# Tuning a minibinder against dihydroneopterin aldolase

The target is a bifunctional dihydroneopterin aldolase/7,8-dihydroneopterin epimerase from Verrucomicrobiota, and the starting design is a helical minibinder of 93 residues.

Target sequence: MTTVNEIFIKALAVDVHIGVPDEERAQPQRIHLDITIIPRVPFDALDDDITRTVDYDAASQSIVRLAQARPRRLIETLASEISRMLVRDYPAASATVEIRKVILPNTKYVAVRHTAYAEE

Starting design: GKFKEEVEEAYDLIMRGQAKSFRERFIAQYVYYRFIVLGEEKFDLEDVEIIIDQVESRIDYLKKKGIDPSGLEKLLEVLKKIRKELEEKEASQ

A model of the two together, with the target as the first chain:
Amino acid sequence: MTTVNEIFIKALAVDVHIGVPDEERAQPQRIHLDITIIPRVPFDALDDDITRTVDYDAASQSIVRLAQARPRRLIETLASEISRMLVRDYPAASATVEIRKVILPNTKYVAVRHTAYAEE
Amino acid sequence: GKFKEEVEEAYDLIMRGQAKSFRERFIAQYVYYRFIVLGEEKFDLEDVEIIIDQVESRIDYLKKKGIDPSGLEKLLEVLKKIRKELEEKEASQ
Repeated sequence: MTTVNEIFIKALAVDVHIGVPDEERAQPQRIHLDITIIPRVPFDALDDDITRTVDYDAASQSIVRLAQARPRRLIETLASEISRMLVRDYPAASATVEIRKVILPNTKYVAVRHTAYAEE
Repeated sequence: GKFKEEVEEAYDLIMRGQAKSFRERFIAQYVYYRFIVLGEEKFDLEDVEIIIDQVESRIDYLKKKGIDPSGLEKLLEVLKKIRKELEEKEASQ
């Protein structure tokens, strides 16, 4: 029997410099991130020890710091960098990052989603 | 209706403002398209929440830069009225 435990960070708001057009990227715009992390250690094996799981407060701060470290053209690039950072720097088996961007008036938003898996 | 005129007034204020930028113009055009062009009846709670979030983020930025946000503040006022009406409509159904 396989048990899947998930940690969610929903609608994390970040003001970032992003966009292909120079004038869009020159000033910050608000995006939202939905993050799903599958931890390496199941919840019932944590022994109530935060160091054995993904600390979502610390992870959220790292995500914001990475997103704001430099401008980027593509939300695809940002999603990939964040998901890879999470599996690299935290005890996560996988991390899925969805980024929502409000830029097209005839849709509510556009979004990308990227999953990174931990290397063994 | 009443909100149409208020949205149009906010749009005009933003588009004629002394400190407008690409982002302010985009926000105004986004609201105009979704509320006026697509139609008020299609403007739902998710739409208004998305836009309020974008407007509040931009107002915060402008204040930090010492730039007058009054056009966006007018738009925010109207959006909050629209949100309240939409919330009441859902509660009565």

The binder docks mainly through helices 2 and 3. Helix 2 lies along the target's V102–K108 loop and reaches target E23 and E24. Helix 3 runs past target Q27, P28, R30 and H32, while acidic binder residues around its start surround target K108.

All structures and outcomes here come from computation, and no affinity has been measured. Each variant is built on, and compared with, the best design so far, called the template. Mutations always refer to the binder.

## 1. R23→V

Binder R23, in helix 2, packs against target Q29. With valine in its place, predicted affinity is lower. V23 only grazes target P28 and Q29, and although binder Q54 gains packing against target R30, the short, branched side chain probably cannot replace arginine's reach. The template stays.

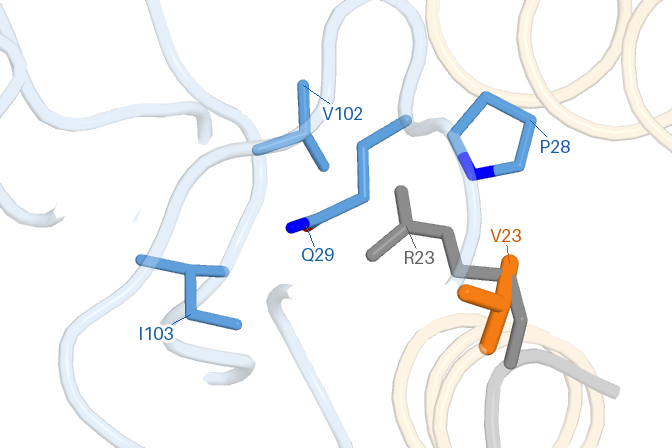
R23→V near target P28, Q29, V102 and I103, with the old side chain gray, the new one orange and target residues blue. Throughout, dashed lines are the polar contacts of just the one model drawn; only those that persist from model to model count as bonds in the text.

## 2. F26→T and R58→Q

Binder F26, in helix 2, rests on target V102, I103 and P105, while R58, in helix 3, hydrogen-bonds to target Q27. Together the mutations are predicted to stabilize the complex, and both enter the template.

T26 touches only target I103, and Q58 keeps the bond to Q27. Reduced packing does not readily explain a gain. The ring may have crowded the loop, or glutamine may suit its polar surroundings better, but neither mutation is tested alone.

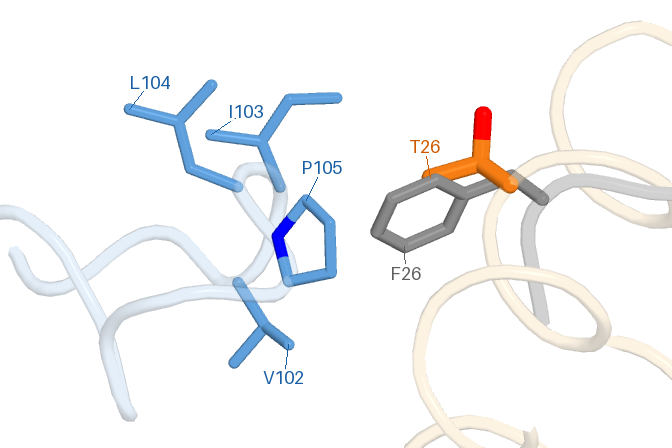
F26→T beside target V102, I103, L104 and P105.

## 3. D47→P

Binder D47, early in helix 3, forms a salt bridge with target K108. Proline here is expected to hurt badly, and the variant has no reliable docked structure. Proline removes the negative charge and lacks the backbone NH used in helical hydrogen bonding, so either effect could be responsible. D47 is retained.

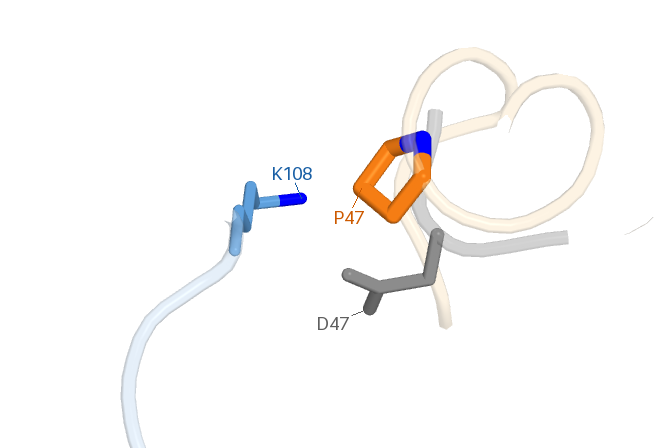
D47→P near target K108, with the variant laid onto the template's pose.

## 4. Y30→I

Binder Y30, in helix 2, packs against target V102, L104, P105 and K108 and hydrogen-bonds to the K108 backbone. Isoleucine gives higher predicted affinity, so this variant becomes the template.

I30 nestles against target V102 and I103. Nearby, binder R34 picks up hydrogen bonds to the backbone of target L104 and T107, and its positive charge no longer sits close to that of K108. Binder D47 adds packing on that lysine, though E46 loses its salt bridge to it and D53 stops packing on target R30. A compact hydrophobic residue seems to suit this nonpolar patch while leaving R34 room to engage the loop.

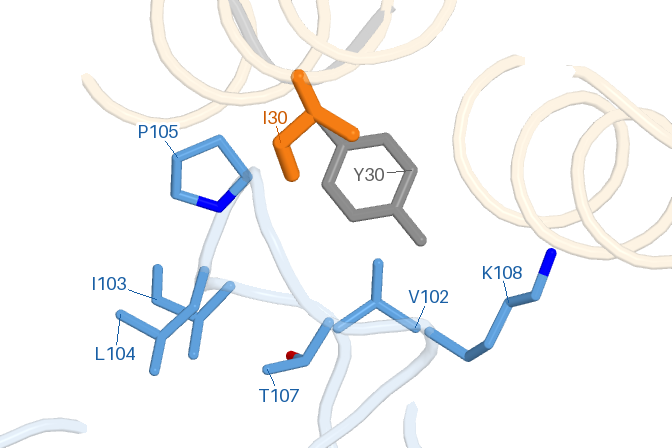
Y30→I against the target loop, including V102, I103, P105 and K108.

## 5. R16→N, A19→G, I51→L and S92→A

Binder R16 lies in helix 1, A19 in the following loop, I51 in helix 3 and S92 in helix 4. None is in steady contact with the target. The combination is expected to help, and all four mutations are carried forward.

The new residues also stay off the target. Binder I30 gains packing on target P105, while F22 loses touch with target I103 and S57 loses its hydrogen bond to target D15. These shifts offer no clear explanation, though a subtle adjustment of the binder's fold is possible.

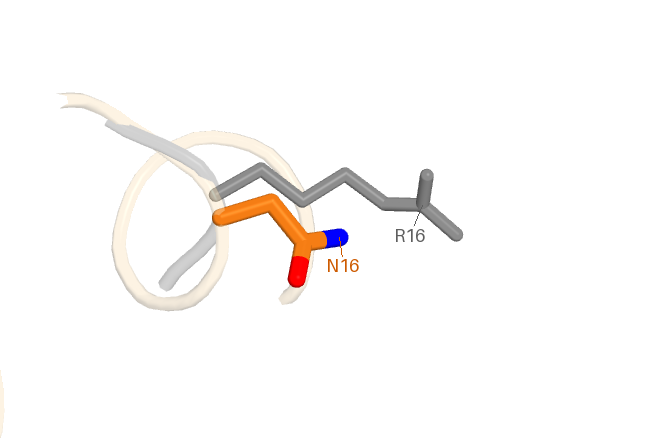
R16→N, with no target residue close enough to be drawn.

## 6. I30→V, D44→N, Q54→E and Q58→F

Binder I30 packs on target V102, I103 and P105, and D44, in a loop, forms a salt bridge with target K108. In helix 3, Q54 bonds to the target's R30 backbone and touches V102, while Q58 bonds to target Q27 and the P28 backbone.

Predicted affinity is far lower, and no dependable binding pose emerges. The set trims a hydrophobic contact, neutralizes an acid and removes side-chain hydrogen-bond donors, so the cause cannot be singled out. The template is unchanged.

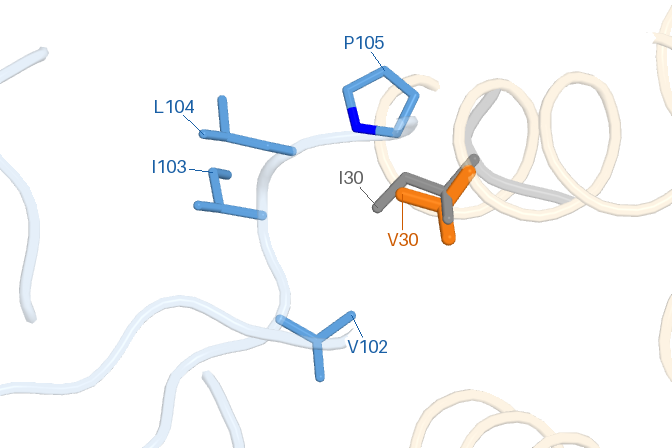
I30→V beside target V102, I103, L104 and P105.

## 7. L13→M and D60→N

Neither binder L13, in helix 1, nor D60, in helix 3, touches the target consistently. Predicted affinity is essentially unchanged. M13 and N60 likewise make no lasting contact, as one might expect of conservative substitutions outside the interface. Neither is adopted.

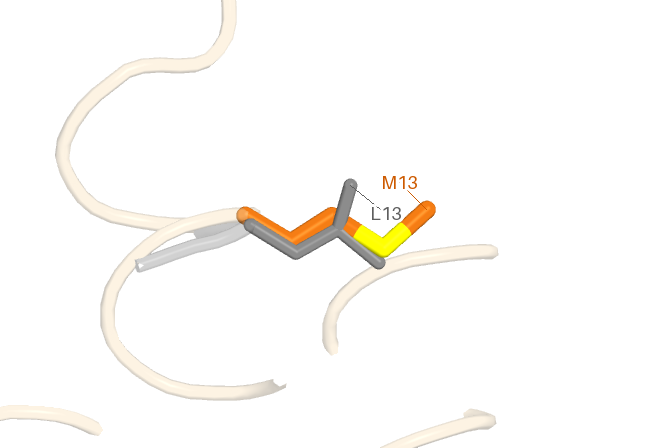
L13→M, with no target residue within drawing range.

## 8. F22→Y and I30→P

In helix 2, binder F22 leans on target E23 and E24, and I30 covers target V102, I103 and P105. This pair is predicted to destabilize the complex severely and is set aside.

Y22 preserves the phenylalanine's contacts, but P30 reaches only target P105, and binder I50 loses its packing on target K108. Proline is the likelier culprit, since it gives up hydrophobic contact and can kink the helix, although the tyrosine may contribute.

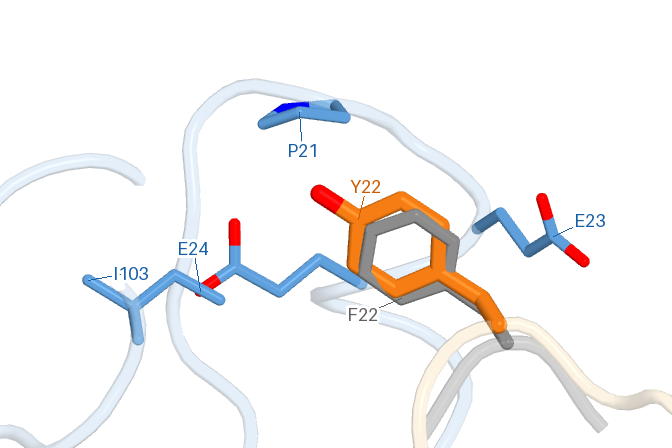
F22→Y near target P21, E23, E24 and I103.

## 9. F22→L and R34→M

Binder F22 packs on target E23 and E24. Farther along helix 2, R34 hydrogen-bonds to the backbone of target L104, P105 and T107 and lies against K108. Replacing both lowers predicted affinity sharply, leaving the docking uncertain.

Methionine is long but cannot donate hydrogen bonds to backbone carbonyls as arginine does. That plausibly explains much of the loss, though leucine also removes an aromatic surface. The template keeps both original residues.

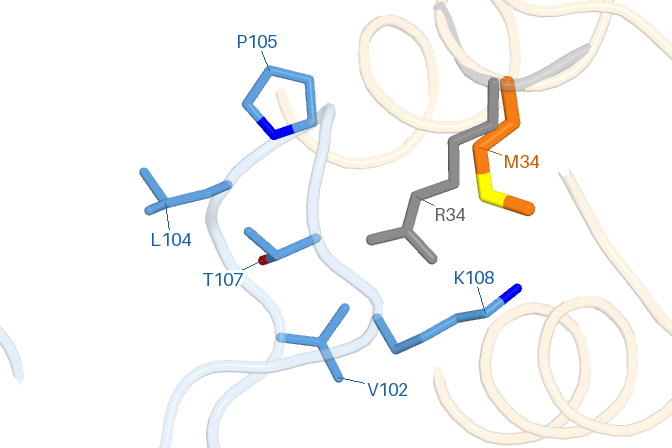
R34→M near target L104, P105, T107 and K108, with the variant superimposed on the template's pose.

## 10. Q58→F

Binder Q58 hydrogen-bonds to target Q27 and the backbone of P28. Phenylalanine leaves the predicted stability of the complex about the same, and the template stands.

F58 packs against target Q27, perhaps offsetting the lost hydrogen bonds. This tolerance suggests that the drop in variant 6 involved its other mutations.

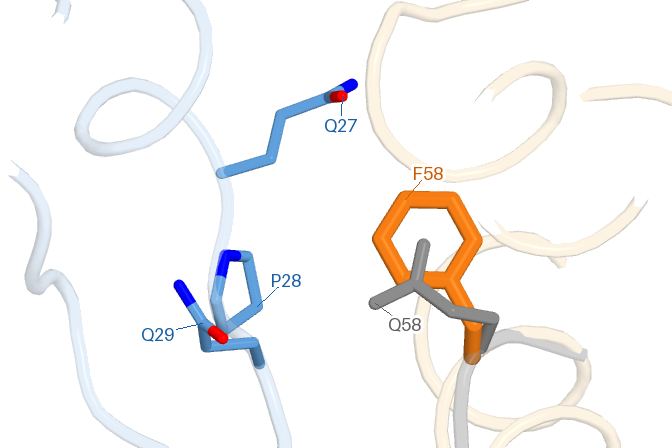
Q58→F beside target Q27, P28 and Q29.

## 11. D53→P

Binder D53, in the middle of helix 3, forms a salt bridge with target R30 and a hydrogen bond with H32. Proline is expected to hurt binding and is not kept. P53 hardly reaches either residue. Losing a carboxylate matched to these strand residues is a likely cause, possibly compounded by strain in the helix.

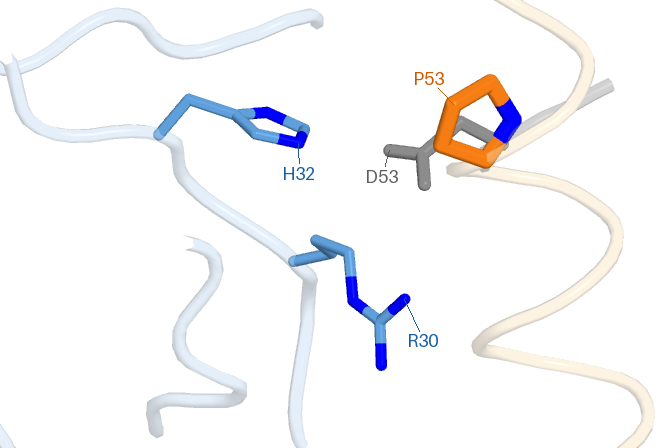
D53→P opposite target R30 and H32.

## 12. Y33→M and S57→H

Binder Y33, in helix 2, packs on target P105 and N106, and S57, in helix 3, touches target R30. Predicted affinity falls with this pair, so the template remains.

M33 keeps target P105 but loses N106, while H57 still contacts target R30. A flat ring may cover this turn better than flexible methionine, or histidine may be too bulky beside the arginine.

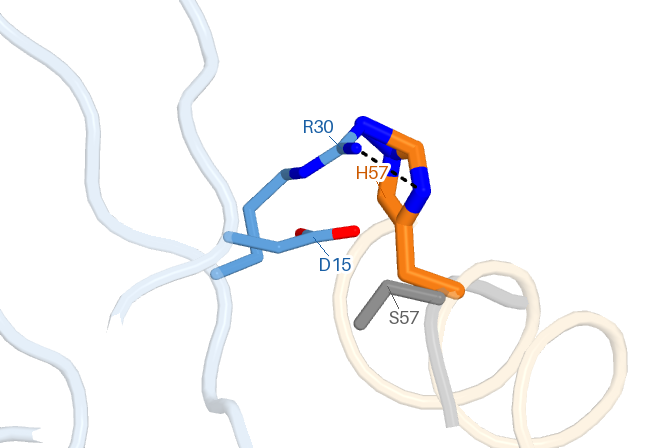
S57→H near target D15 and R30.

## 13. I30→V and R34→Q

Binder I30 rests on target V102, I103 and P105, while R34 bonds to the same loop's backbone and packs on K108. Shortening both is predicted to destabilize the complex greatly, and neither mutation is retained.

V30 loses target I103, and Q34 bonds only to the backbone of target T107. Binder F22 and T26 pick up contact with I103, but E46 and I50 come away from target K108, and I50 from V102 too. Glutamine probably cannot span the loop as arginine does, although the smaller valine may share responsibility.

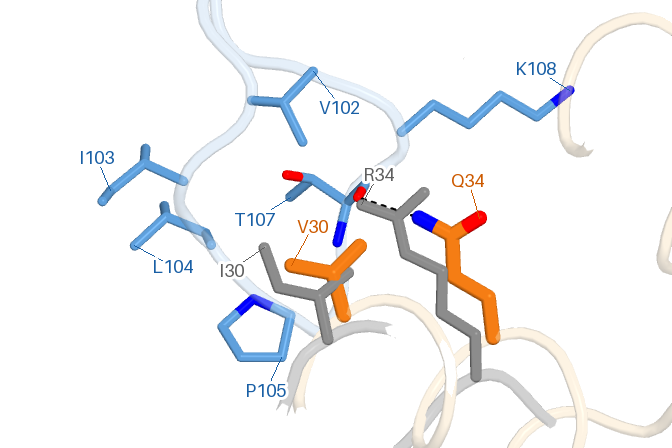
I30→V and R34→Q along the target loop from V102 to K108.

## 14. E46→R and D53→E

In helix 3, binder E46 packs on target K108, and D53 pairs with target R30 and H32. The variant has much lower predicted affinity and is discarded.

E53 retains the salt bridge and hydrogen bond and adds packing on target R30. R46, however, has no stable target contact, binder I50 loses target K108, and R34 loses its bond to target L104. Repulsion between the new arginine and K108 is a plausible cause, though the longer acid could also shift the helix.

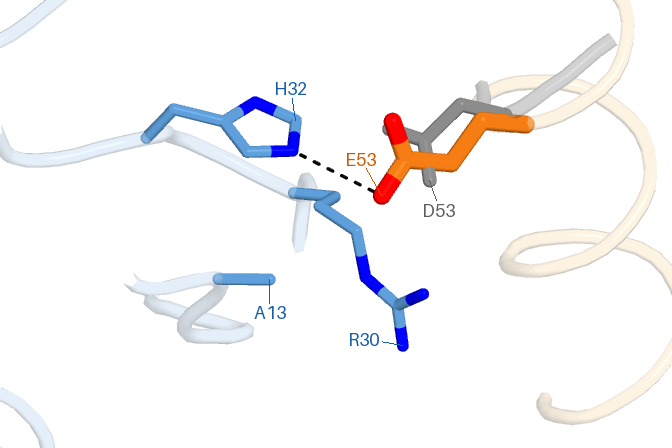
D53→E beside target A13, R30 and H32.

## 15. D53→S and Y61→W

Binder D53 engages target R30 and H32, while Y61, later in helix 3, packs on target Q27 and P28. These mutations are expected to weaken binding, leaving the template in place.

W61 maintains the tyrosine's contacts, and binder S57 regains its hydrogen bond to target D15, but S53 only brushes target R30 and H32. As with proline here, the missing carboxylate is a reasonable suspect, though tryptophan is not tested separately.

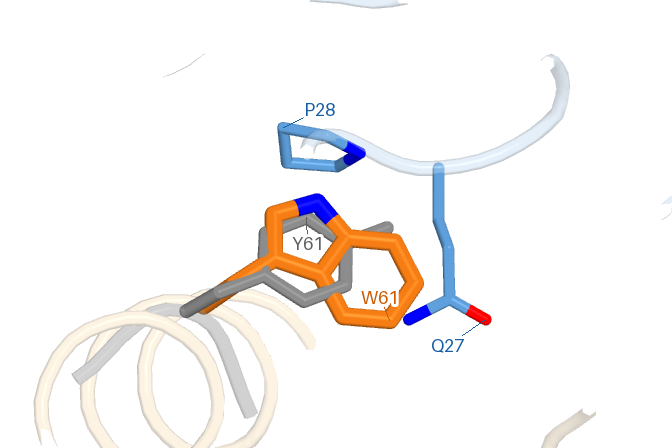
Y61→W against target Q27 and P28.

## 16. D47→H, D53→Q, Q54→W and Q58→K

Along helix 3, binder D47 and D53 form salt bridges with target K108 and R30, respectively. Q54 bonds to the target's R30 backbone, and Q58 to target Q27 and P28.

Predicted affinity drops steeply, with no convincing placement of the binder. Removing acids and adding lysine probably spoils the charge match to this basic surface, and tryptophan may not fit. None of these mutations is kept.

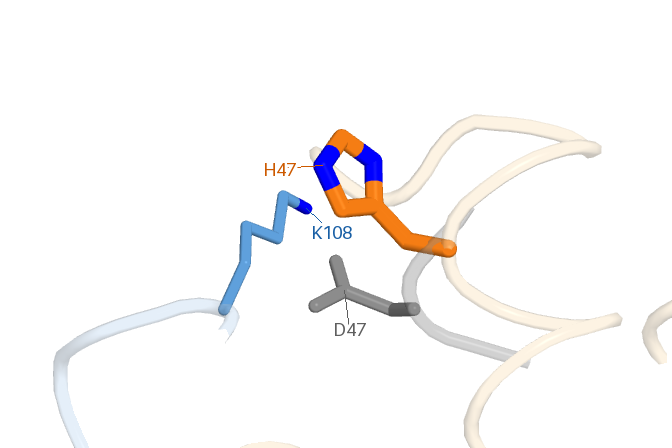
D47→H near target K108, with the variant placed on the template's pose.

## 17. F22→E, R34→E, E46→D and D53→E

Binder F22 packs on target E23 and E24, R34 bonds to the target loop's backbone, E46 touches target K108, and D53 pairs with target R30 and H32. The set is expected to hurt substantially, and the binder finds no well-defined pose.

E22 would face the target's acids, and E34 would offer a negative charge to carbonyl oxygens that need donors. Either mismatch could contribute, as could the altered lengths at 46 and 53. The template is retained.

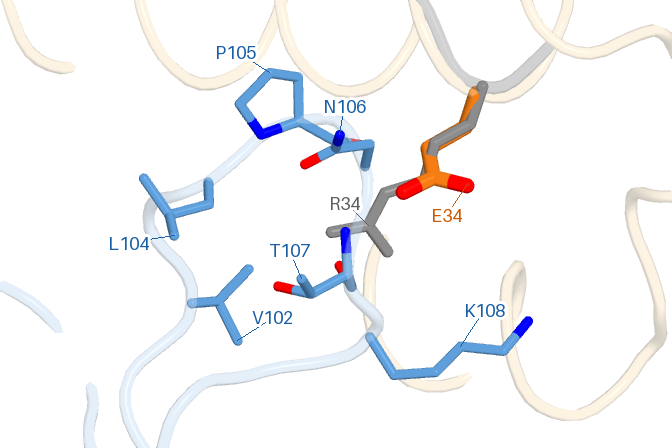
R34→E near target L104, P105, T107 and K108, with the variant overlaid on the template's pose.

## The resulting design and what the target wants

The best design is variant 5, carrying R16→N, A19→G, F26→T, Y30→I, I51→L, R58→Q and S92→A. Its predicted affinity is far higher than that of the starting design, and its interface is modelled with confidence.

Final design: GKFKEEVEEAYDLIMNGQGKSFRERTIAQIVYYRFIVLGEEKFDLEDVEILIDQVESQIDYLKKKGIDPSGLEKLLEVLKKIRKELEEKEAAQ

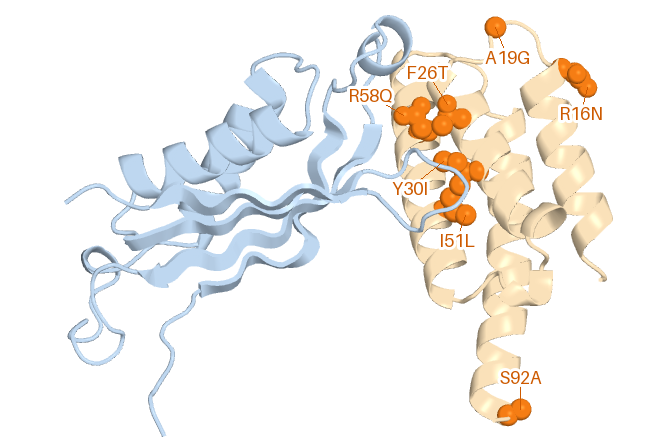
The final complex, with the target pale blue, the binder pale orange and side chains that differ from the start shown as orange spheres.

Along the target's V102–K108 loop, the predictions favor compact hydrophobic packing and backbone hydrogen bonds. Isoleucine is preferred to tyrosine at binder position 30, with R34 supplying donors and Y33 covering target P105 and N106. Support for those last two comes from combined mutations.

The favored design also matches the target's basic residues with acids: binder D44, E46 and D47 around target K108, and D53 facing target R30 and H32. Binder I50 and Q54 add packing on target V102. Toward the other end, it keeps a long side chain at binder position 23 and aromatic rings at 22 and 61. Position 58 accepts glutamine or phenylalanine, and a large ring at 26 appears unnecessary.

The predictions argue against proline in the contacting helices, against losing the donors of binder R34, and against placing positive charge beside target K108 or negative charge beside target E23 and E24.